# Substitutions in an antibody Fv against the toxin RelE

The target is RelE, an addiction module toxin from the Patescibacteria group; the sequence used may cover just one domain.

Target sequence: MIKLFIHSEVIEDIKLCHKKWYQTLGREMPRIRRLLVIDGKMPGEGPIHHIKRSELINKIFHARINLPNENIGKLKGPRIVYIRGELGTLKIVYIGGHKDKRYDDAHYLVEMIEARFDSGRFIDYGEDIDLDGI

Starting Fv: VH: EVQLVESGGGLVQPGGSLRLSCAASGFTISDRFMHWVRQAPGKGLEWVASIYAASGITSYADSVKGRFTISADTSKNTAYLQMNSLRAEDTAVYYCARLGRSDEGGAYFDYWGQGTLVTVSS VL: DIQMTQSPSSLSASVGDRVTITCRASQSIYDALAWYQQKPGKAPKLLIYSANKLQSGVPSRFSGSRSGTDFTLTISSLQPEDFATYYCQQLFKYPFTFGQGTKVEIK

The predicted pose of the binder on its target:
């Protein structure tokens, strides 16, 4: 079983997504949580390149989140970024996507990921956390 | 051994300026958030400012925005707090603190300096 | 800003007593809460992180718990070295606000 964490800033990312771009994202988070806990990855997972930190090289991944109940093309849906840690851990560090300028600038995205990792502000993401409607 | 040592406190008149230093040893500040926290005499703790030394991302308490500037010099492994337009209510012990990087989650101030006293009085 | 309402502001207790200190957050902060101990003239010392995780080197008589936005620090059997002021702090989002503190005094 994967031990799953979510960064405090990602909860704010989800609130922003609900306000601006992806109203049903929180409703889909239990499915996403289950995929990450059981499978250790999202479907269509890809690596993020250009990481400068040696302890993070080859450990950062991104994937699409499918939102079946929103009128959005598949390529415009949200993205999730997570870090695969040691001893069966995953740390969600960003949710947003191409509608978010922070994601479209690769240099900014890498700096944001590294800053969030270095802040250590990760929350245990158990089944008791409800992100729908936040 | 992780150590944080503050310096630069003292007596200053209202409207004056001071620069505090936080020298770190036993770790490198370059991949860390460094913080200033203050405590007025006989009062509680108040978070003041933070910096992520690698990129210079900063945050400030509303009570000090526009007057205080946090900075870091990674070559000297030192964080700074430039305090301008000082007021009597800025009188406090100023602590430097390190934000922990836990692989398993949770952020916390795991190491604190001894503090440096700033007194703003005519 | 997230307000941290800490209670009581002070208490008197005897060695061996069970002591409970509470903090309430003005909004959800999940488990992003720390407890600190501060003795006069000293910097704060971290006791509990992530609401209920004991910092290395802290005695097991200290524990933390969470129910919604209510957080509790418990000292199961108060010792002479535990007479101090205790602070909670939320670390969910900036500004990282503290509770006003609880002074634990000898009875």
């Amino acid at each position: 079983m994967i031990k799953l964490f979510i960064h405090s800033e990602v909860i704010e990312d989800i609130k922003l997504c609900h306000k601006k771009w992806y109203q049903t994202l929180g409703r889909e988070m239990p499915r996403i949580r289950r995929l990450l806990v059981i499978d250790g990855k999202m479907p269509g997972e890809g690596p993020i390149h250009h990481i400068k930190r040696s302890e993070l090289i080859n450990k950062i991944f991104h994937a699409r989140i499918n939102l079946p109940n929103e009128n959005i093309g598949k390529l415009k849906g949200p993205r999730i970024v997570y870090i695969r840690g040691e001893l069966g851990t995953l740390k969600i560090v960003y949710i947003g996507g191409h509608k978010d300028k922070r994601y479209d600038d690769a240099h900014y995205l890498v700096e944001m990921i590294e800053a969030r990792f270095d802040s250590g502000r990760f929350i245990d993401y158990g089944e008791d956390i409800d992100l729908d409607g936040i | 051994e992780v150590q944080l040592v503050e310096s630069g406190g003292g007596l200053v008149q209202p409207g004056g300026s001071l620069r505090l230093s936080c020298a770190a040893s036993g770790f490198t500040i370059s991949d860390r958030f460094m913080h200033w926290v203050r405590q007025a005499p006989g009062k509680g703790l108040e978070w003041v400012a933070s910096i992520y030394a690698a990129s210079g991302i900063t945050s400030y308490a509303d009570s000090v925005k526009g007057r205080f500037t946090i900075s870091a010099d990674t070559s000297k492994n030192t964080a700074y707090l430039q305090m301008n337009s000082l007021r009597a209510e800025d009188t406090a012990v100023y602590y430097c603190a390190r934000l922990g990087r836990s692989d398993e989650g949770g952020a916390y101030f795991d190491y604190w300096g001894q503090g440096t006293l700033v007194t703003v009085s005519s | 800003d997230i307000q941290m309402t800490q209670s009581p502001s002070s208490l008197s207790a005897s060695v061996g007593d069970r002591v409970t200190i509470t903090c309430r957050a003005s909004q959800s902060i999940y488990d992003a809460l720390a407890w600190y101990q501060q003795k006069p003239g000293k910097a704060p010392k971290l006791l509990i992180y992530s609401a209920n995780k004991l910092q290395s080197g802290v005695p097991s008589r200290f524990s933390g718990s969470r129910s919604g936005t209510d957080f509790t620090l418990t000292i199961s059997s108060l010792q002479p070295e535990d007479f101090a002021t205790y602070y909670c702090q939320q670390l969910f989002k900036y500004p990282f606000t503290f509770g006003q503190g609880t002074k634990v005094e000898i009875k």

The site lies mostly near the target's C-terminus, where a helix bearing A115, D118 and S119 turns through G120 and R121 into the strand F122–D124. Nearby are the hydrophobic I11 and I129 and the charged K3, R53 and E55.

Binder residues carry H: or L: for the heavy or light chain, and target residues have no prefix. Numbering is sequential along each chain. Each candidate is made from, and compared with, the best design so far, called the parent. All structures and outcomes here are model predictions, untested by experiment.

## L:Y30→K

Lysine at this CDR-L1 position is predicted to weaken binding greatly. The parent's tyrosine rests against I11, I123 and I129, whereas the candidate cannot be placed reliably on the target. A charged, flexible side chain is probably a poor cover for this hydrophobic patch. The tyrosine stays.

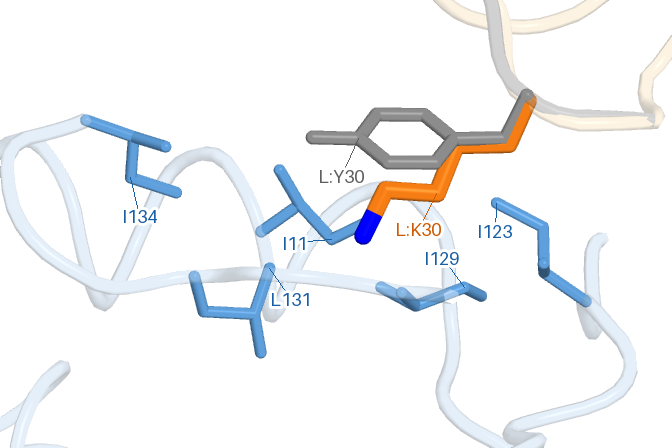
L:Y30→K overlaid on the parent's pose near I11, I123 and I129, with the old side chain gray, the new one orange and target residues blue. Dashes in these pictures mark polar contacts in a single prediction; the description keeps to bonds found in a majority of the models.

## H:F33→Q

With H:F33→Q in CDR-H1, the candidate scores far below the parent. Phenylalanine lies against A115 and S119 on the helix; with glutamine, the model finds no convincing arrangement of the complex. These small target residues may need a flat ring over them. The substitution is dropped.

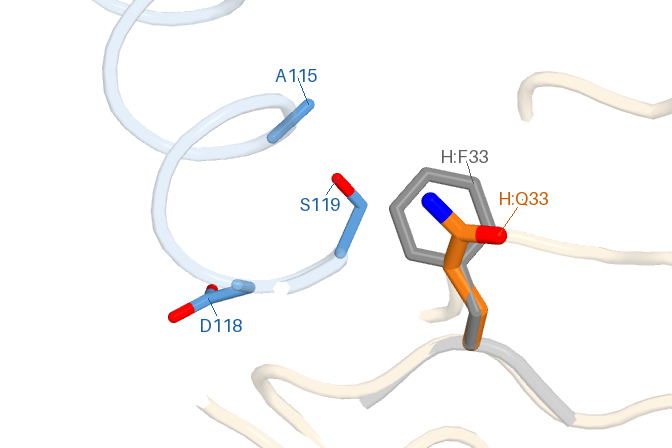
H:F33→Q overlaid on the parent's pose, beside target A115, D118 and S119.

## L:D31→N

L:D31→N in CDR-L1 gives a poorer predicted binder and is not kept. Aspartate touches I123 and hydrogen-bonds to the D124 backbone, despite that residue's like charge. Asparagine removes the repulsion, keeps the bond, and adds a hydrogen bond to D128 and contact with I129.

However, the Fv shifts. H:D31 loses its salt bridge to R53, while H:F33 and H:Y52 leave A115 and pick up other partners. Those losses may outweigh the local gains.

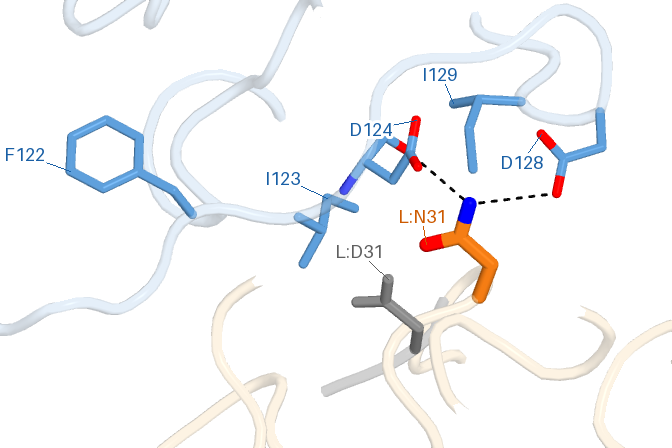
L:D31→N with target I123, D124, D128 and I129.

## L:F92→Y

Adding a hydroxyl to this CDR-L3 ring makes the Fv much less likely to bind, by the model. L:F92 nestles against S8, I11 and I123, and its backbone hydrogen-bonds to R121. The tyrosine version has no dependable modelled placement, perhaps because the hydroxyl finds neither room nor a polar partner. Phenylalanine remains.

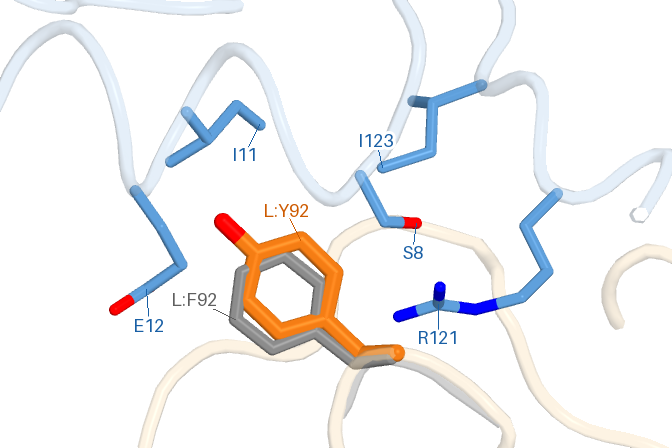
L:F92→Y overlaid on the parent's pose, among target S8, I11, R121 and I123.

## L:F96→Q

L:F96→Q, also in CDR-L3, is predicted to be very harmful. The parent's ring lies against R121, a pairing that can offer cation–π attraction. Glutamine has no aromatic face, which may be why the model no longer settles on a binding mode. The parent is unchanged.

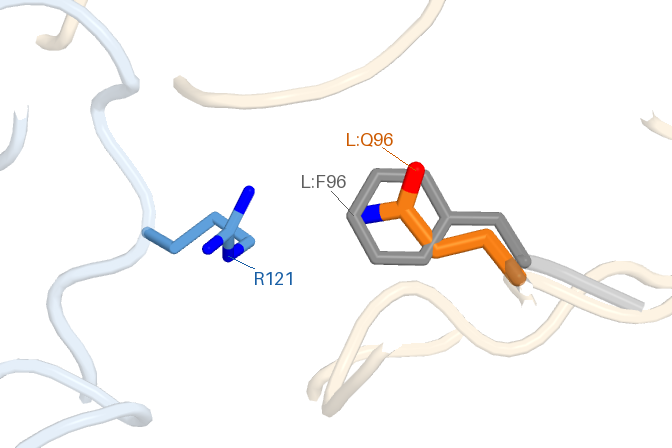
L:F96→Q beside target R121.

## H:Y52→R

Arginine at this CDR-H2 position is predicted to strengthen binding. Tyrosine contacts A115 and D118 and hydrogen-bonds to the latter. Arginine lies along E114 and A115 and forms a salt bridge with D118, which plausibly outweighs its closeness to the positive R53.

Elsewhere, H:R101 gives up its own bridge to D118, while H:S102 gains contact with F117 and F122 and a backbone hydrogen bond to F117. This candidate becomes the parent.

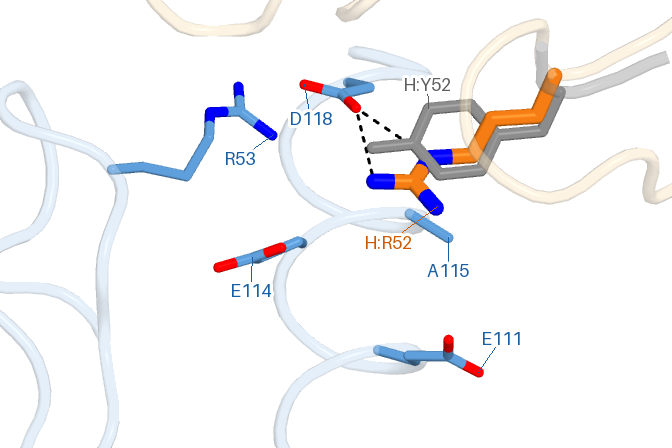
H:Y52→R with target R53, E114, A115 and D118.

## L:Y30→W

The L:Y30→W candidate scores below the new parent. Tryptophan meets I11, I123 and I129 just as tyrosine does, so the contacts do not explain the difference. The larger ring may fit the patch less comfortably, and tyrosine is retained.

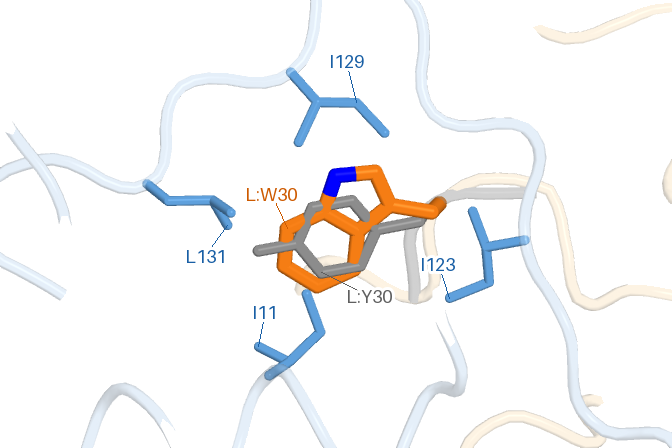
L:Y30→W against target I11, I123, I129 and L131.

## H:R101→Y

H:R101→Y in CDR-H3 yields a better predicted binder. Arginine touches D118 and forms a salt bridge with E55, but also sits near R53. Tyrosine gives up both charge interactions and lies against D118 and G120.

The backbone bond from H:G106 to F122 and the salt bridge from L:K53 to D124, both seen in the starting design, return, while H:S102 loses its hold on K91 and F117. Less positive charge near R53, or the resettled loop, could account for the gain. The substitution is carried forward alongside H:R52.

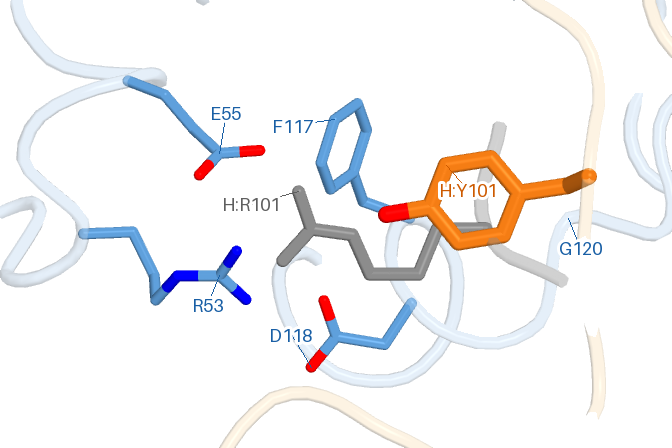
H:R101→Y with target R53, E55, D118 and G120.

## H:G106→D

Replacing this CDR-H3 glycine with aspartate is predicted to weaken binding sharply. Glycine pairs backbone to backbone with F122, whereas aspartate only grazes R121 and F122. Although the preceding loop residues find new contacts, H:A107 loses its backbone bond to G120, and L:D31 lets go of I123 and the D124 backbone. Such close main-chain pairing probably leaves little room for a side chain, and glycine stays.

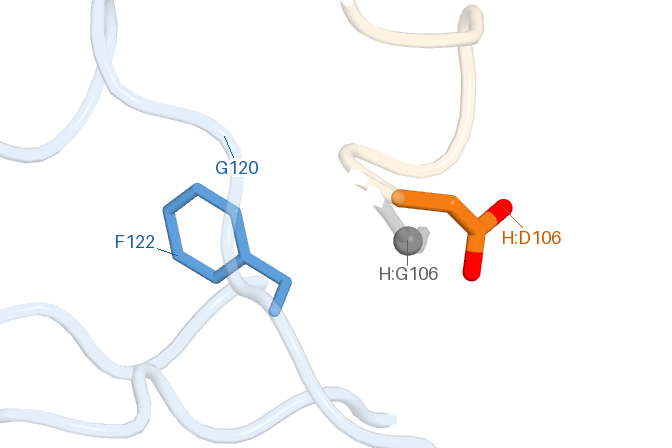
H:G106→D beside target G120 and F122.

## L:F96→R

L:F96→R makes a far poorer predicted binder and is discarded. Arginine still touches R121, but now sets one positive charge against another. H:A107 also loses contact with R121, and a new backbone bond from L:F92 to S8 evidently does not compensate. Together with the glutamine result, this suggests that R121 favors an aromatic neighbor.

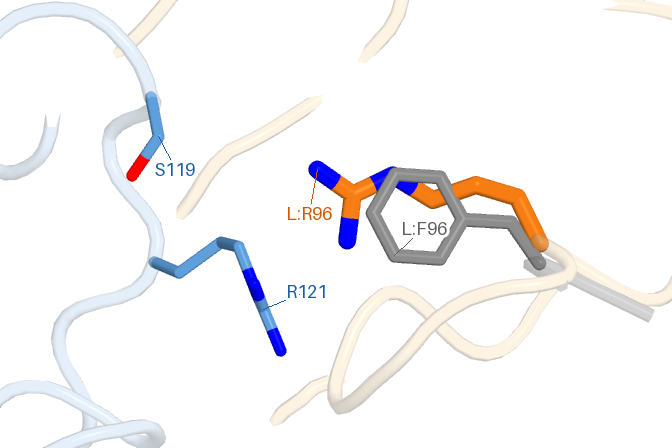
L:F96→R with target S119 and R121.

## L:D31→R

Reversing the charge with L:D31→R is predicted to be harmless, though no improvement. Arginine trades the contacts with I123 and the D124 backbone for a salt bridge to D128, and the repulsion from D124 disappears. H:A107 meanwhile loses its backbone bond to G120. Gains and losses appear to cancel, and the parent keeps aspartate.

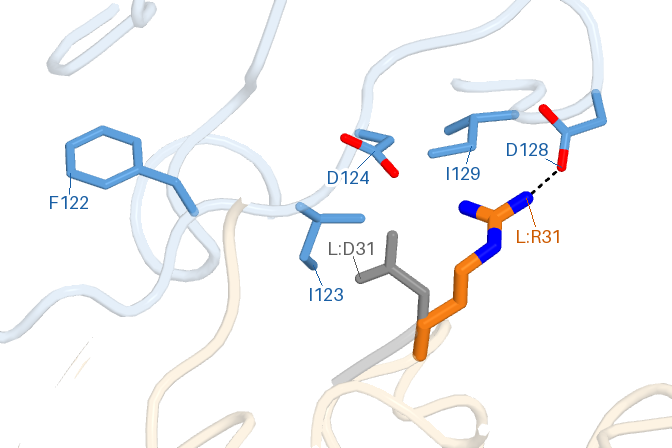
L:D31→R near target I123, D124 and D128.

## H:Y101→T

With threonine in place of H:Y101, the candidate scores about level with the parent. The smaller side chain still reaches G120 but no longer D118. The ring thus seems dispensable, and the earlier gain here may owe more to removing arginine than to adding tyrosine. The parent retains H:Y101.

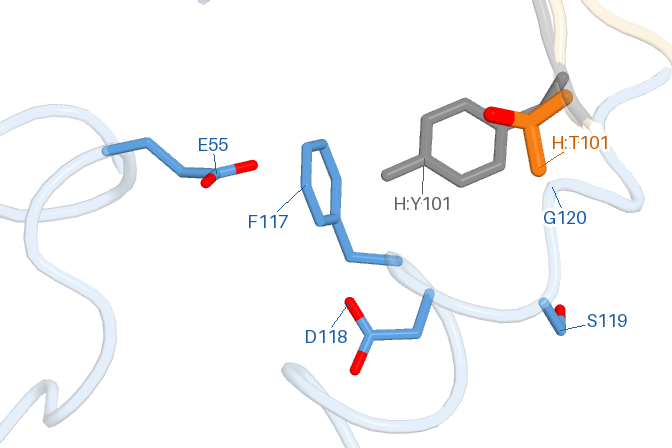
H:Y101→T with target E55, D118 and G120.

## H:G105→K

By the model, H:G105→K in CDR-H3 leaves the Fv less likely to bind. Glycine only brushes F5 and F122, and lysine adds no more than a glancing contact with G120. The contacts offer no clear cause, though the loop may rely on glycine's backbone freedom. Lysine is not adopted.

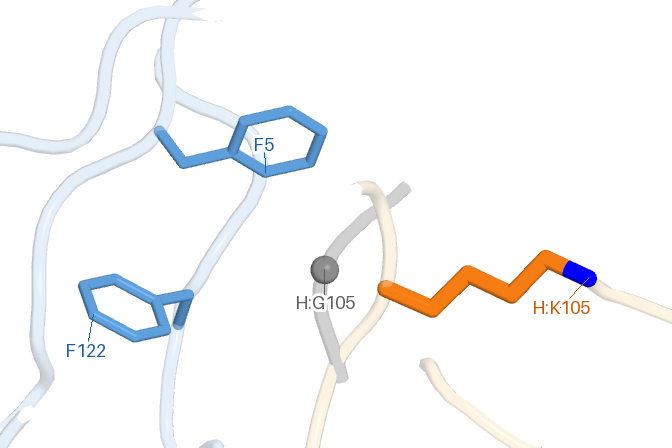
H:G105→K near target F5 and F122.

## H:F33→H

H:F33→H leaves predicted binding essentially unchanged. In this parent, phenylalanine rests on D118 and S119. Histidine does the same and adds a hydrogen bond to the A115 backbone. Since glutamine fares so badly in the starting design, a flat ring seems to matter more here than hydrophobicity. Phenylalanine is kept.

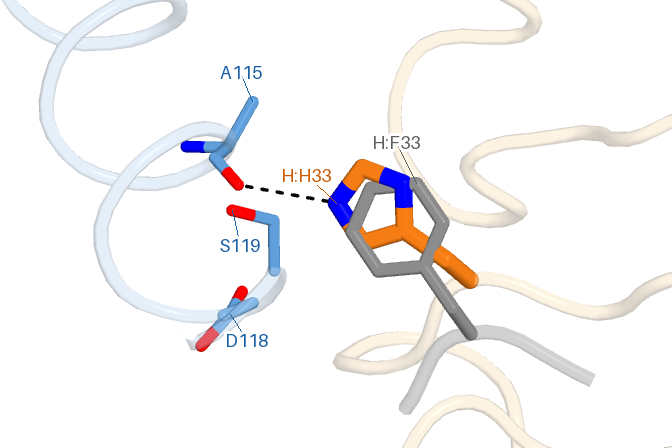
H:F33→H with target A115, D118 and S119.

## The resulting design: H:Y52→R/H:R101→Y

The best design overall carries H:Y52→R/H:R101→Y. It is a far better predicted binder than the starting Fv, and its interface is modelled with confidence.

Final Fv: VH: EVQLVESGGGLVQPGGSLRLSCAASGFTISDRFMHWVRQAPGKGLEWVASIRAASGITSYADSVKGRFTISADTSKNTAYLQMNSLRAEDTAVYYCARLGYSDEGGAYFDYWGQGTLVTVSS VL: DIQMTQSPSSLSASVGDRVTITCRASQSIYDALAWYQQKPGKAPKLLIYSANKLQSGVPSRFSGSRSGTDFTLTISSLQPEDFATYYCQQLFKYPFTFGQGTKVEIK

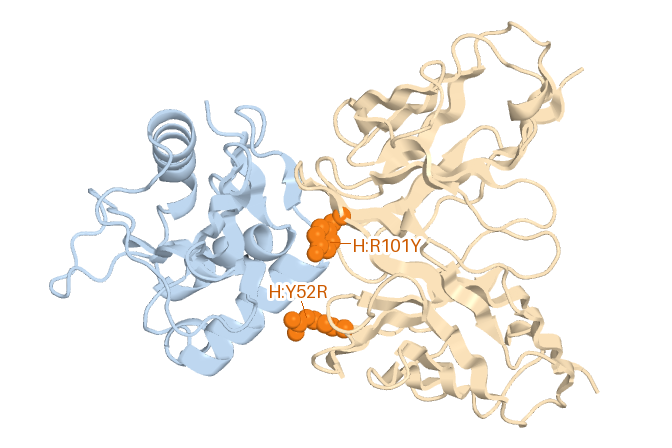
The whole complex, with the target pale blue, the binder pale orange and the side chains of H:R52 and H:Y101 as orange spheres.

## What this target wants from a binder

On the light chain, the predictions favor specific aromatics: L:Y30 over I11, I123 and I129, L:F92 against S8, I11 and I123, and L:F96 beside R121. Every replacement tried at these positions is predicted to be harmful, even tryptophan for L:Y30 and tyrosine for L:F92.

Along the target's helix, they favor H:R52 paired with D118, a ring such as phenylalanine or histidine at H:33, and an uncharged residue such as tyrosine or threonine at H:101. CDR-H3 binds G120 and F122 through the backbone of H:A107 and H:G106, and does best with glycine left at both H:105 and H:106.

Salt bridges complete the modelled interface: H:D31 with R53, H:E104 with K3, L:K53 with D124 and the framework residue L:R66 with D128. None of these binder positions is varied, so their individual worth is unknown. At L:31, aspartate and arginine do about equally well, while asparagine falls short in the starting design.

The predictions argue against swapping the rings at L:30, L:96 or H:33 for flexible polar or charged side chains, placing a positive charge against R121, and adding bulk where CDR-H3 meets the target's backbone.